The target is a GAF domain-containing protein from Roseobacteraceae.

Target sequence: MHGCDTCRAPKRNLLGIVKRAHEFLEADQVLINDVTSDRQYVLVHIGAPLPPEFAREMPLSHSICQHTVGMGVPLSIENAAAHPLLRDCLAIPDLNIGAYLGLPFGAGFPTLTMSAVSHYPRPWTSQDRACISRAISEIKEDHAAEIAALARQIRRR

Starting minibinder: SGFFDLFLGADEKSGELLFKIEAYEGVSDEIVEEMAKEVKKKLKKFKDVKISVKVEEGNIVAHIKFKDKKDAYEIAKILKKIVEKYEKLLQ

In silico complex, binder last:
């Protein structure tokens, strides 16, 4: 009955969850980031490549997710160049960000976010927010140990 | 999050922050109006922040022009607590 997952169609792994979100959102990138007091770490990245110097980690000068974590609510930015929180954020020119939709993981993972980036301004819908919210829930339910381990690993390096 | 969707956006024309609380289908107009009154009341404490709270198409929209991002962070925490209160009341 229960207990032999190898005998049926495989569950989505962590990368598969993020890849499905990337496809649904039609975003340039989807990321899971860990935001500490002084840096942002990239735990998972799907889509267009990041510049090599920011592919693993970046200073908070380049972090939009610091606001998502700091507020603890979803952050829907449809035009990053015009957004009042992002006036001095270097992510916009250096990471080519036109739009950003980020959701906090919340309880159990207070420093983690999942976010979508578009290189051009675009709207974000309630279905887009729901897509990321459902992905976060699936990760927390099925992959909590894996995501916690990635966060520990990336910060030690 | 079973009855409401709270998120932060922006009004691109004015450059103001927009906190939105979208009510899901089945939440009464009376509950939304009661929440909006509580939002208005709780946000009056911000003297250096221009805040306008409206109900638009069954959703609560708070337009905020801030000087210090710390105020925006504190406003987000207040709204989150209000939403959590009403989520519990509706269960």

All structures and binding effects described here are computed estimates, and none has been tested experimentally.

The first variant combined p.Asp5Gln and p.Glu22Asp, on the binder's first and second strands. Both original residues formed salt bridges with target Arg129. Predicted binding went down. Asp22 kept its bridge, Gln5 offered a hydrogen bond instead, and binder Lys80 lost its hydrogen bond to the target backbone. Giving up a charge pair may have contributed, and the starting design remained the parent.

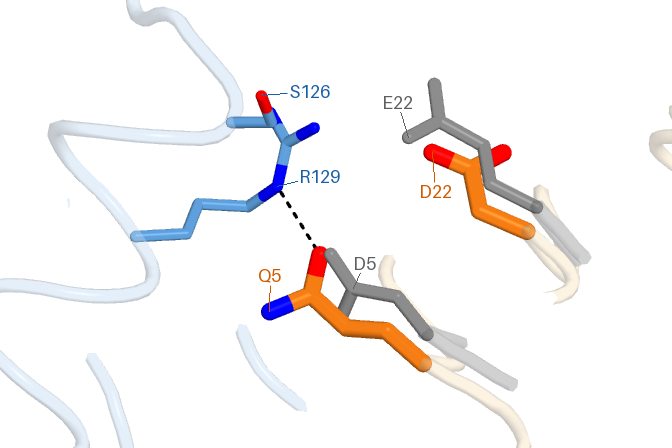
Mutations p.Asp5Gln and p.Glu22Asp near target Ser126 and Arg129, with old side chains in gray, new ones in orange and target residues in blue. In every panel, a dashed line is a polar contact in that particular model; a bond that most other predictions lack is treated as absent in the text.

Next came p.Gly9Tyr and p.Ala10Leu on the first strand, where both residues only grazed target Ser76 and His83, and Ala10 also Pro84. Modeled binding was weaker. Tyr9 reached target Glu78 and Leu10 rested against His83 and Pro84, but binder Phe7 lost contact with target Ser76. The added bulk may have shifted the strand.

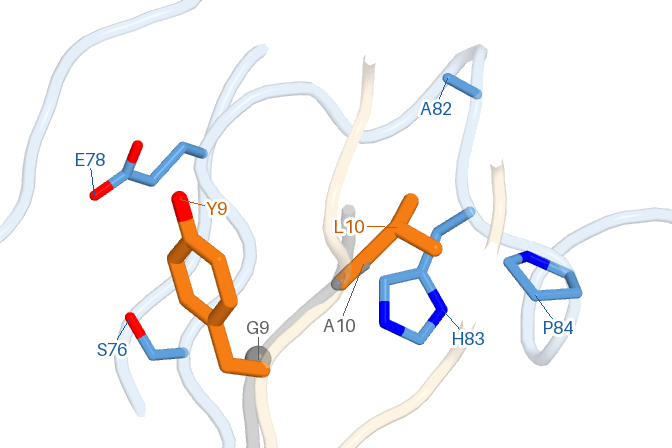
Mutations p.Gly9Tyr and p.Ala10Leu beside target Ser76, Glu78, His83 and Pro84.

Mutations p.Phe7Gln and p.Lys80His replaced a ring lying against target Pro74, Ser76 and Arg129, and a second-helix lysine that touched target Val73 and hydrogen-bonded to the Gly72 backbone. The pair seemed to hurt predicted binding badly. Gln7 retained only Arg129, and His80 only Val73. Losing both the aromatic surface and the hydrogen bond probably outweighed new contacts made by binder Ala10 and Glu12.

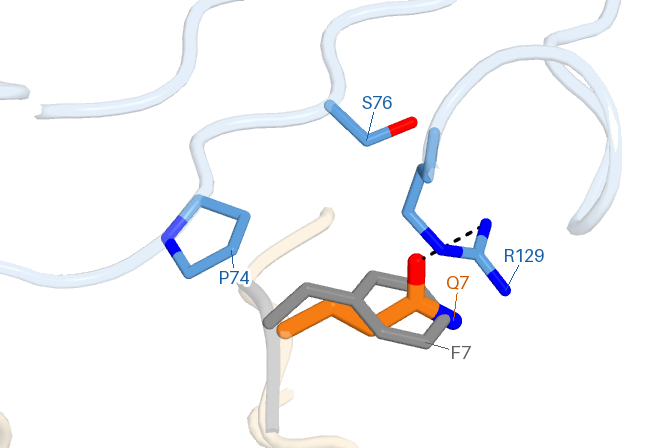
Mutation p.Phe7Gln with target Pro74, Ser76 and Arg129.

With p.Gly9Ala came p.Glu12His, which changed a binder loop residue that touched target Asn79 and sat near the like charge of Glu78. Binding was expected to stay about level with the parent, which was retained. Ala9 remained as peripheral as the glycine, while His12 met target Asn79, Ala82 and His83. Removing the apparent repulsion brought no evident net benefit.

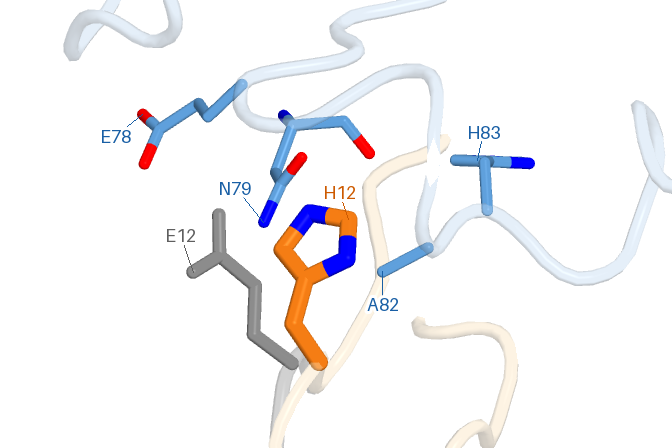
Mutation p.Glu12His among target Glu78, Asn79, Ala82 and His83.

Another variant paired p.Gly2Lys, at a loop position with no steady target contact, with p.Phe7Tyr, at the ring covering target Pro74, Ser76 and Arg129. Predicted binding went up, and this became the parent. Tyr7 kept the same partners and Lys2 found none, so the contacts did not explain the gain. Tyrosine's hydroxyl might suit the partly polar surroundings, but neither mutation was tried alone.

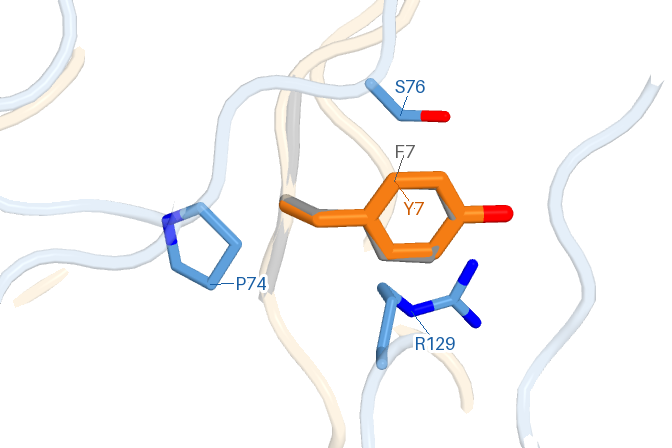
Mutation p.Phe7Tyr with target Pro74, Ser76 and Arg129.

Mutations p.Leu8Ala and p.Leu17Val shortened two strand residues. Leu8 had touched target Met71 and Leu75 while its backbone hydrogen-bonded to Pro74 and Ser76; Leu17 had lain against target Pro84 and Leu85. Modeled binding was stronger, and both were carried forward. Ala8 kept the backbone pairing and Met71, and Val17 kept both partners. Binder Ala10, Phe19 and Lys69 gained contacts with target His83, Met71 and Gln66, respectively. Smaller side chains may have let the surfaces settle together.

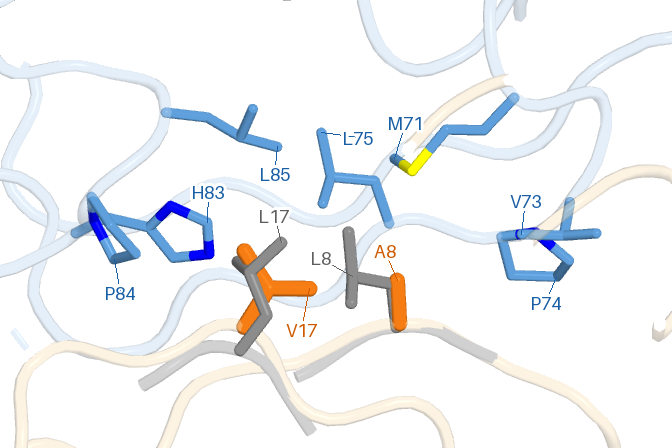
Mutations p.Leu8Ala and p.Leu17Val with target Met71, Pro74, Leu75, Pro84 and Leu85.

Then p.Ala10Glu and p.Ala76Met enlarged a strand alanine touching target His83 and a helix alanine touching target Met71 and Val73. The changes seemed to hurt predicted binding. Met76 found no new partner. Glu10 hydrogen-bonded to the backbone of target Glu78 and Asn79, but brought its negative charge close to Glu78, and binder Val17 lost target Leu85. Repulsion or crowding could have outweighed the new bonds.

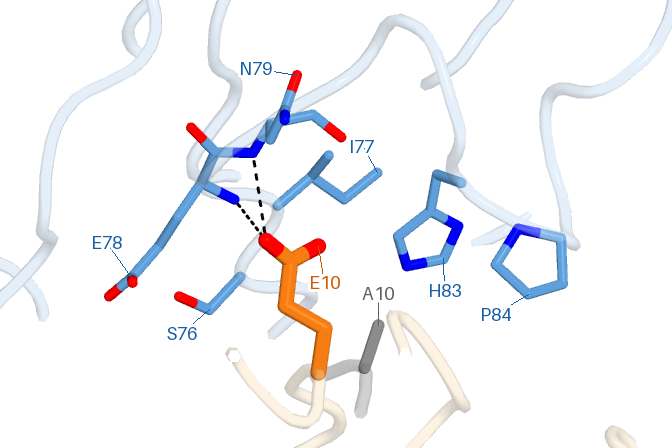
Mutation p.Ala10Glu near target Ile77, Glu78, Asn79 and His83.

Mutation p.Ala76Met appeared again with p.Leu6Asp, which replaced a first-strand leucine resting against target Val73. Binding was expected to decrease relative to the parent. Asp6 merely brushed target Pro74, Met76 held only Met71, and binder Ala8 and Phe19 both lost that methionine. A carboxylate is a poor partner for valine, and the longer residue 76 may have disturbed the same hydrophobic patch.

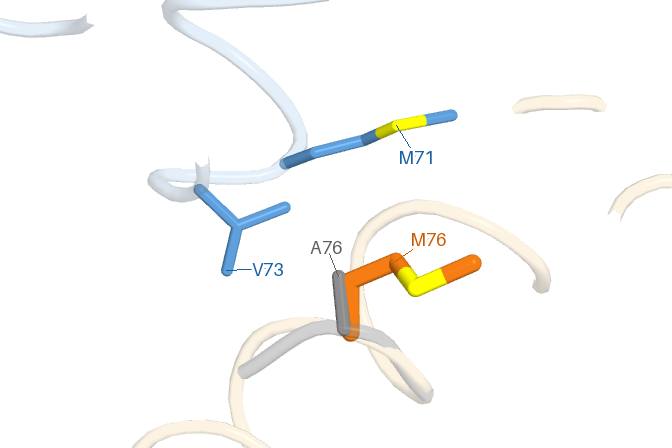
Mutation p.Ala76Met against target Met71 and Val73.

The pair p.Asp5His and p.Lys80Thr altered the salt bridge to target Arg129 and the lysine that reached target Gly72 and Val73. Predicted binding went down. His5 hydrogen-bonded to Arg129 without a charge pair, while Thr80 lost the backbone bond and scarcely reached Val73. Histidine's lack of negative charge and threonine's short reach were both plausible causes.

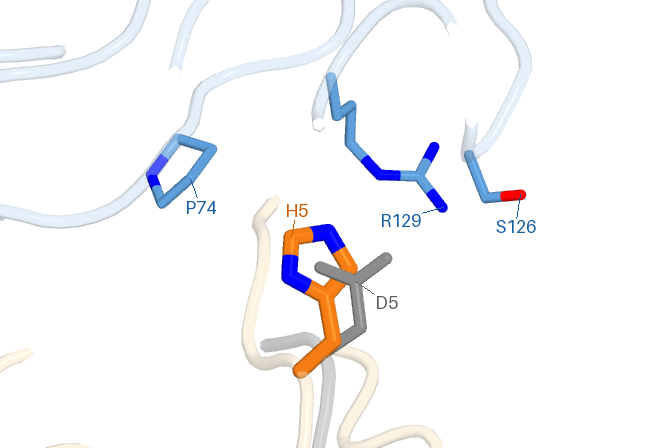
Mutation p.Asp5His near target Pro74, Ser126 and Arg129.

On the second helix, p.Ala76Ile and p.Lys80Arg changed the alanine against target Met71 and Val73 and the lysine bonded to the target Gly72 backbone. Modeled binding was much weaker. Ile76 kept its partners, but Arg80 bonded to the Met71 backbone instead. Binder Lys69 lost its bond to target Gln66, and binder Tyr73 no longer lay against target His67, suggesting that the larger residues had displaced the helix.

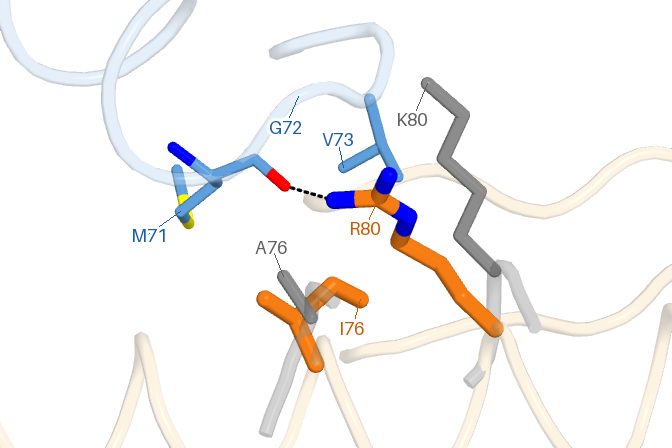
Mutations p.Ala76Ile and p.Lys80Arg with target Met71, Gly72 and Val73.

Mutations p.Asp5Glu and p.Gly9Glu lengthened the acid paired with target Arg129 and added another where glycine skimmed target Ser76 and His83. They seemed to hurt predicted binding. Glu5 preserved the salt bridge and Glu9 made little contact. Binder Ala10 gained a backbone bond to target Ser76, while binder Tyr7 lost contact with that serine. Keeping the charge pair was evidently not enough, perhaps because the strand had shifted.

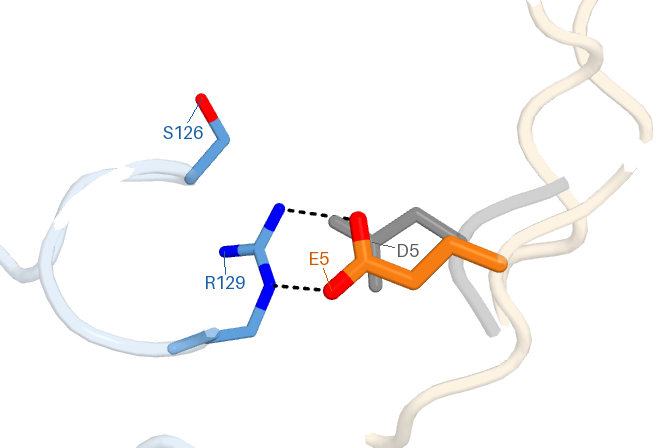
Mutation p.Asp5Glu beside target Ser126 and Arg129.

The next variant carried p.Leu6Phe and p.Glu12Gly, at residues touching target Val73 and Asn79, respectively. Binding was expected to fall below that of the parent. Phe6 still met only Val73, whereas Gly12 lost Asn79 and just grazed target Ala82. The ring added no partner, and glycine may have loosened the loop as well as removing a contact.

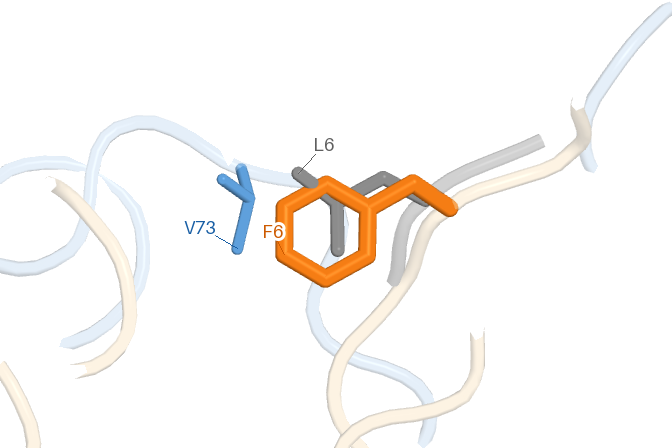
Mutation p.Leu6Phe against target Val73.

Mutations p.Tyr7Met and p.Ala72Gly replaced the ring over target Pro74, Ser76 and Arg129 and a helix alanine in faint contact with target Met71. Predicted binding went down. Met7 kept only Arg129, as glutamine had, and Gly72 of the binder stayed marginal. Binder Ala8 lost target Met71, and binder Ala76 lost target Val73. A flexible chain probably could not replace the flat ring, and glycine may have destabilized the helix.

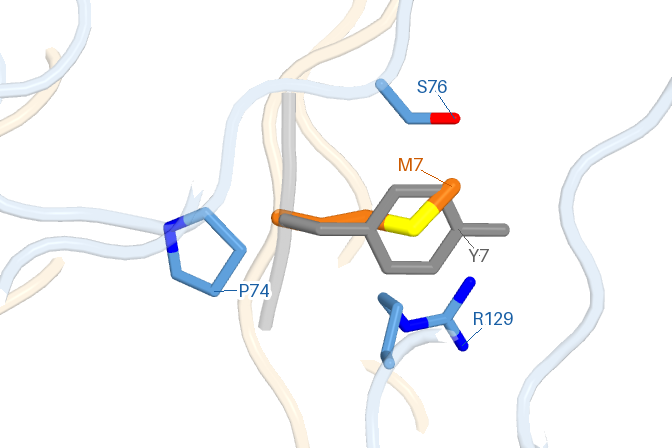
Mutation p.Tyr7Met with target Pro74, Ser76 and Arg129.

On the second strand, p.Glu16Trp and p.Glu22Trp replaced one glutamate at the fringe of target Pro84 and another salt-bridged to target Arg129. Modeled binding was far weaker. Trp16 remained at the fringe and Trp22 had no stable target contact, while binder Glu12 came near the like charge of target Glu78. The lost salt bridge was a likely cost, and neither ring supplied packing in return.

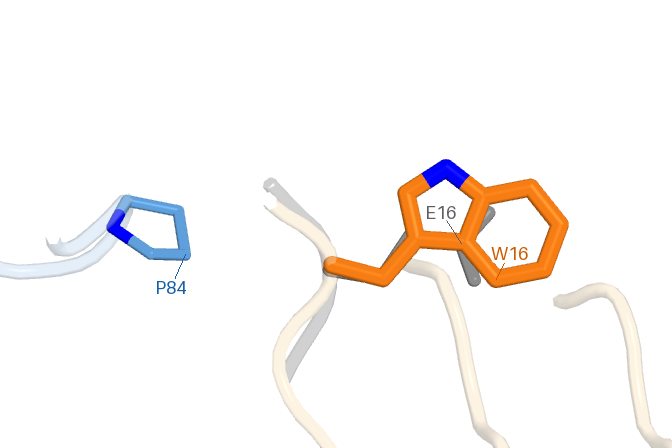
Mutation p.Glu16Trp near target Pro84.

Mutation p.Ala8Tyr, at the alanine that touched target Met71 and paired with the target strand, came with p.Lys77Asn, at a helix lysine that skimmed target Gly70 and Met71. Together they seemed to hurt predicted binding severely. Asn77 lost contact. Tyr8 kept the backbone pairing, spread across target Met71, Val73, Pro74 and Leu75, and hydrogen-bonded to the His67 backbone. However, binder Lys69 and Tyr73 lost their hydrogen bonds to the target, and binder Phe66 lost target Leu85. The ring may have wedged the helix away.

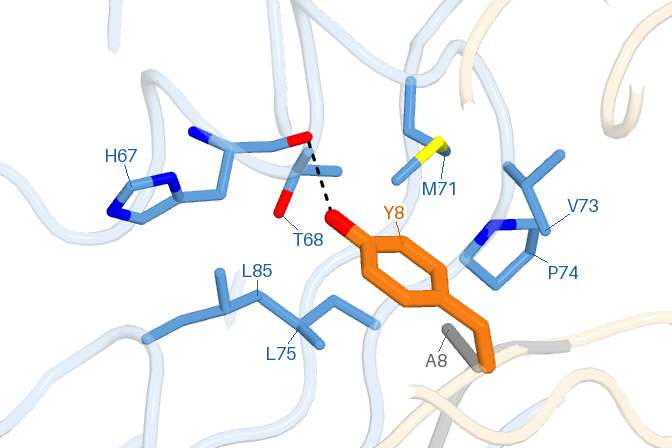
Mutation p.Ala8Tyr among target His67, Met71, Val73, Pro74 and Leu75.

Next, p.Lys69Asn and p.Ala76Leu changed the helix residues that hydrogen-bonded to target Gln66 and touched target Met71 and Val73, respectively. Binding was expected to drop sharply relative to the parent. Leu76 kept the same partners, but Asn69 had none. Binder Tyr73 lost target His67, and binder Phe66 lost target Leu85. Asparagine was probably too short, and extra bulk at position 76 had again accompanied a setback.

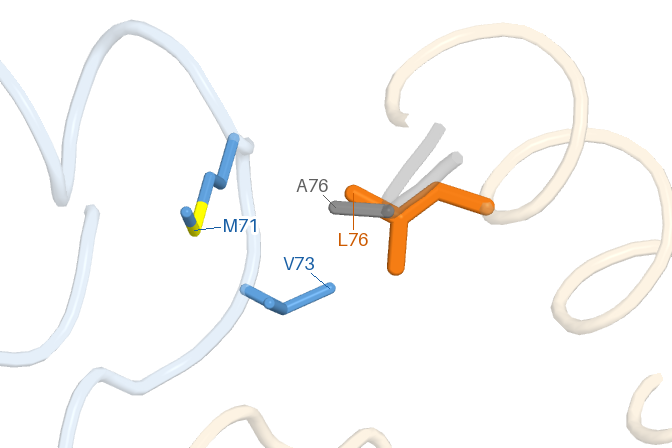
Mutation p.Ala76Leu against target Met71 and Val73.

Mutations p.Glu16Met and p.Lys69Arg revisited the binder positions bordering target Pro84 and bonded to target Gln66. Predicted binding stayed roughly put, and the parent was kept. Met16 remained peripheral, while Arg69 preserved the hydrogen bond and also touched target His67. Either long, basic side chain apparently had the reach needed at position 69.

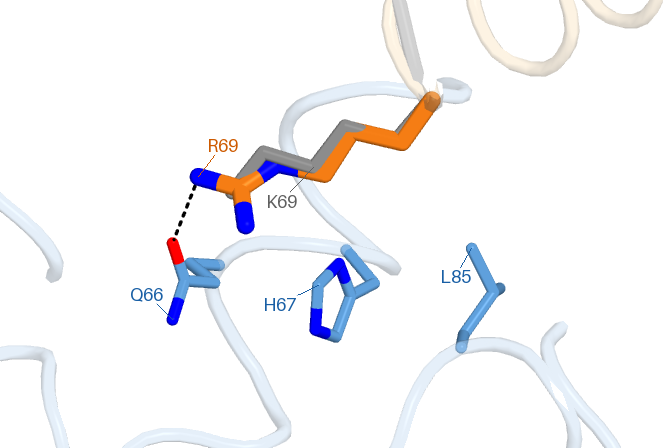
Mutation p.Lys69Arg with target Gln66, His67 and Leu85.

Mutations p.Phe19Leu and p.Ala72Val changed a second-strand ring that rested against target Met71 and a helix alanine that only brushed it. Modeled binding was stronger, and both were kept. Val72 now sat against Met71, while Leu19 withdrew to a faint contact with target Val73. Binder Ala8 gained target Leu75, Ala10 gained target Pro84, and Glu12 hydrogen-bonded to target Asn79. Moving bulk from strand to helix may have improved the fit around the methionine, though the two mutations were not separated.

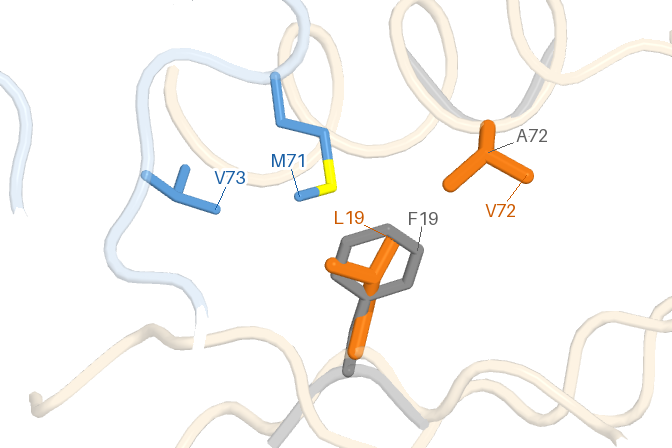
Mutations p.Phe19Leu and p.Ala72Val with target Met71 and Val73.

That variant was the best overall, carrying p.Gly2Lys, p.Phe7Tyr, p.Leu8Ala, p.Leu17Val, p.Phe19Leu and p.Ala72Val. Its predicted binding was far better than that of the starting design, and its interface was modeled with confidence.

Final sequence: SKFFDLYAGADEKSGEVLLKIEAYEGVSDEIVEEMAKEVKKKLKKFKDVKISVKVEEGNIVAHIKFKDKKDVYEIAKILKKIVEKYEKLLQ

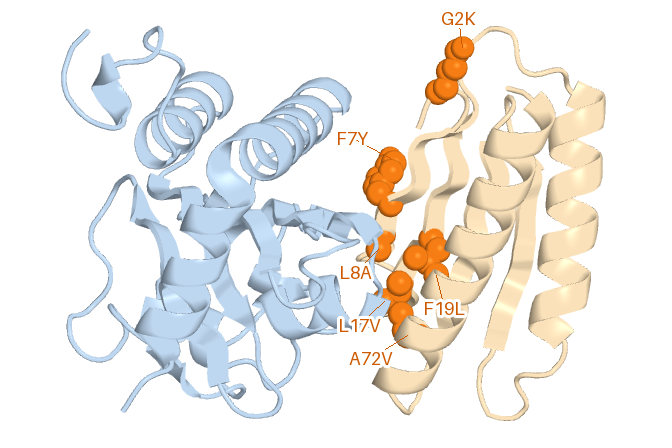
The final complex, with the target in pale blue, the binder in pale orange and side chains that differ from the start as orange spheres.

With the caution that every variant changed two residues, the predictions favored a binder whose first strand paired through residue 8 with the backbone of target Pro74 and Ser76. They favored alanine there, small residues at binder positions 9 and 10, and an aromatic ring at 7. Acids at binder positions 5 and 22, aspartate and glutamate respectively, complemented target Arg129.

Around target Met71 and Val73, the models preferred closely fitted hydrophobic residues: binder Leu6, Val72 and Ala76, with Leu19 behind them. Binder Val17 and Phe66 covered target Leu85, and Glu12 met target Asn79. The helix was best served by lysine or arginine at 69 for target Gln66, Tyr73 for target His67, and Lys80 for the target Gly72 backbone.

The predictions argued against bulk at binder positions 8 to 10 or 76, an added acid near target Glu78, and loss of the ring at 7 or the salt bridges to target Arg129. Extra contacts at a mutated residue often accompanied weaker predicted binding when its neighbors lost theirs, so the favored side chains were those that let the strand and helix lie against the target together.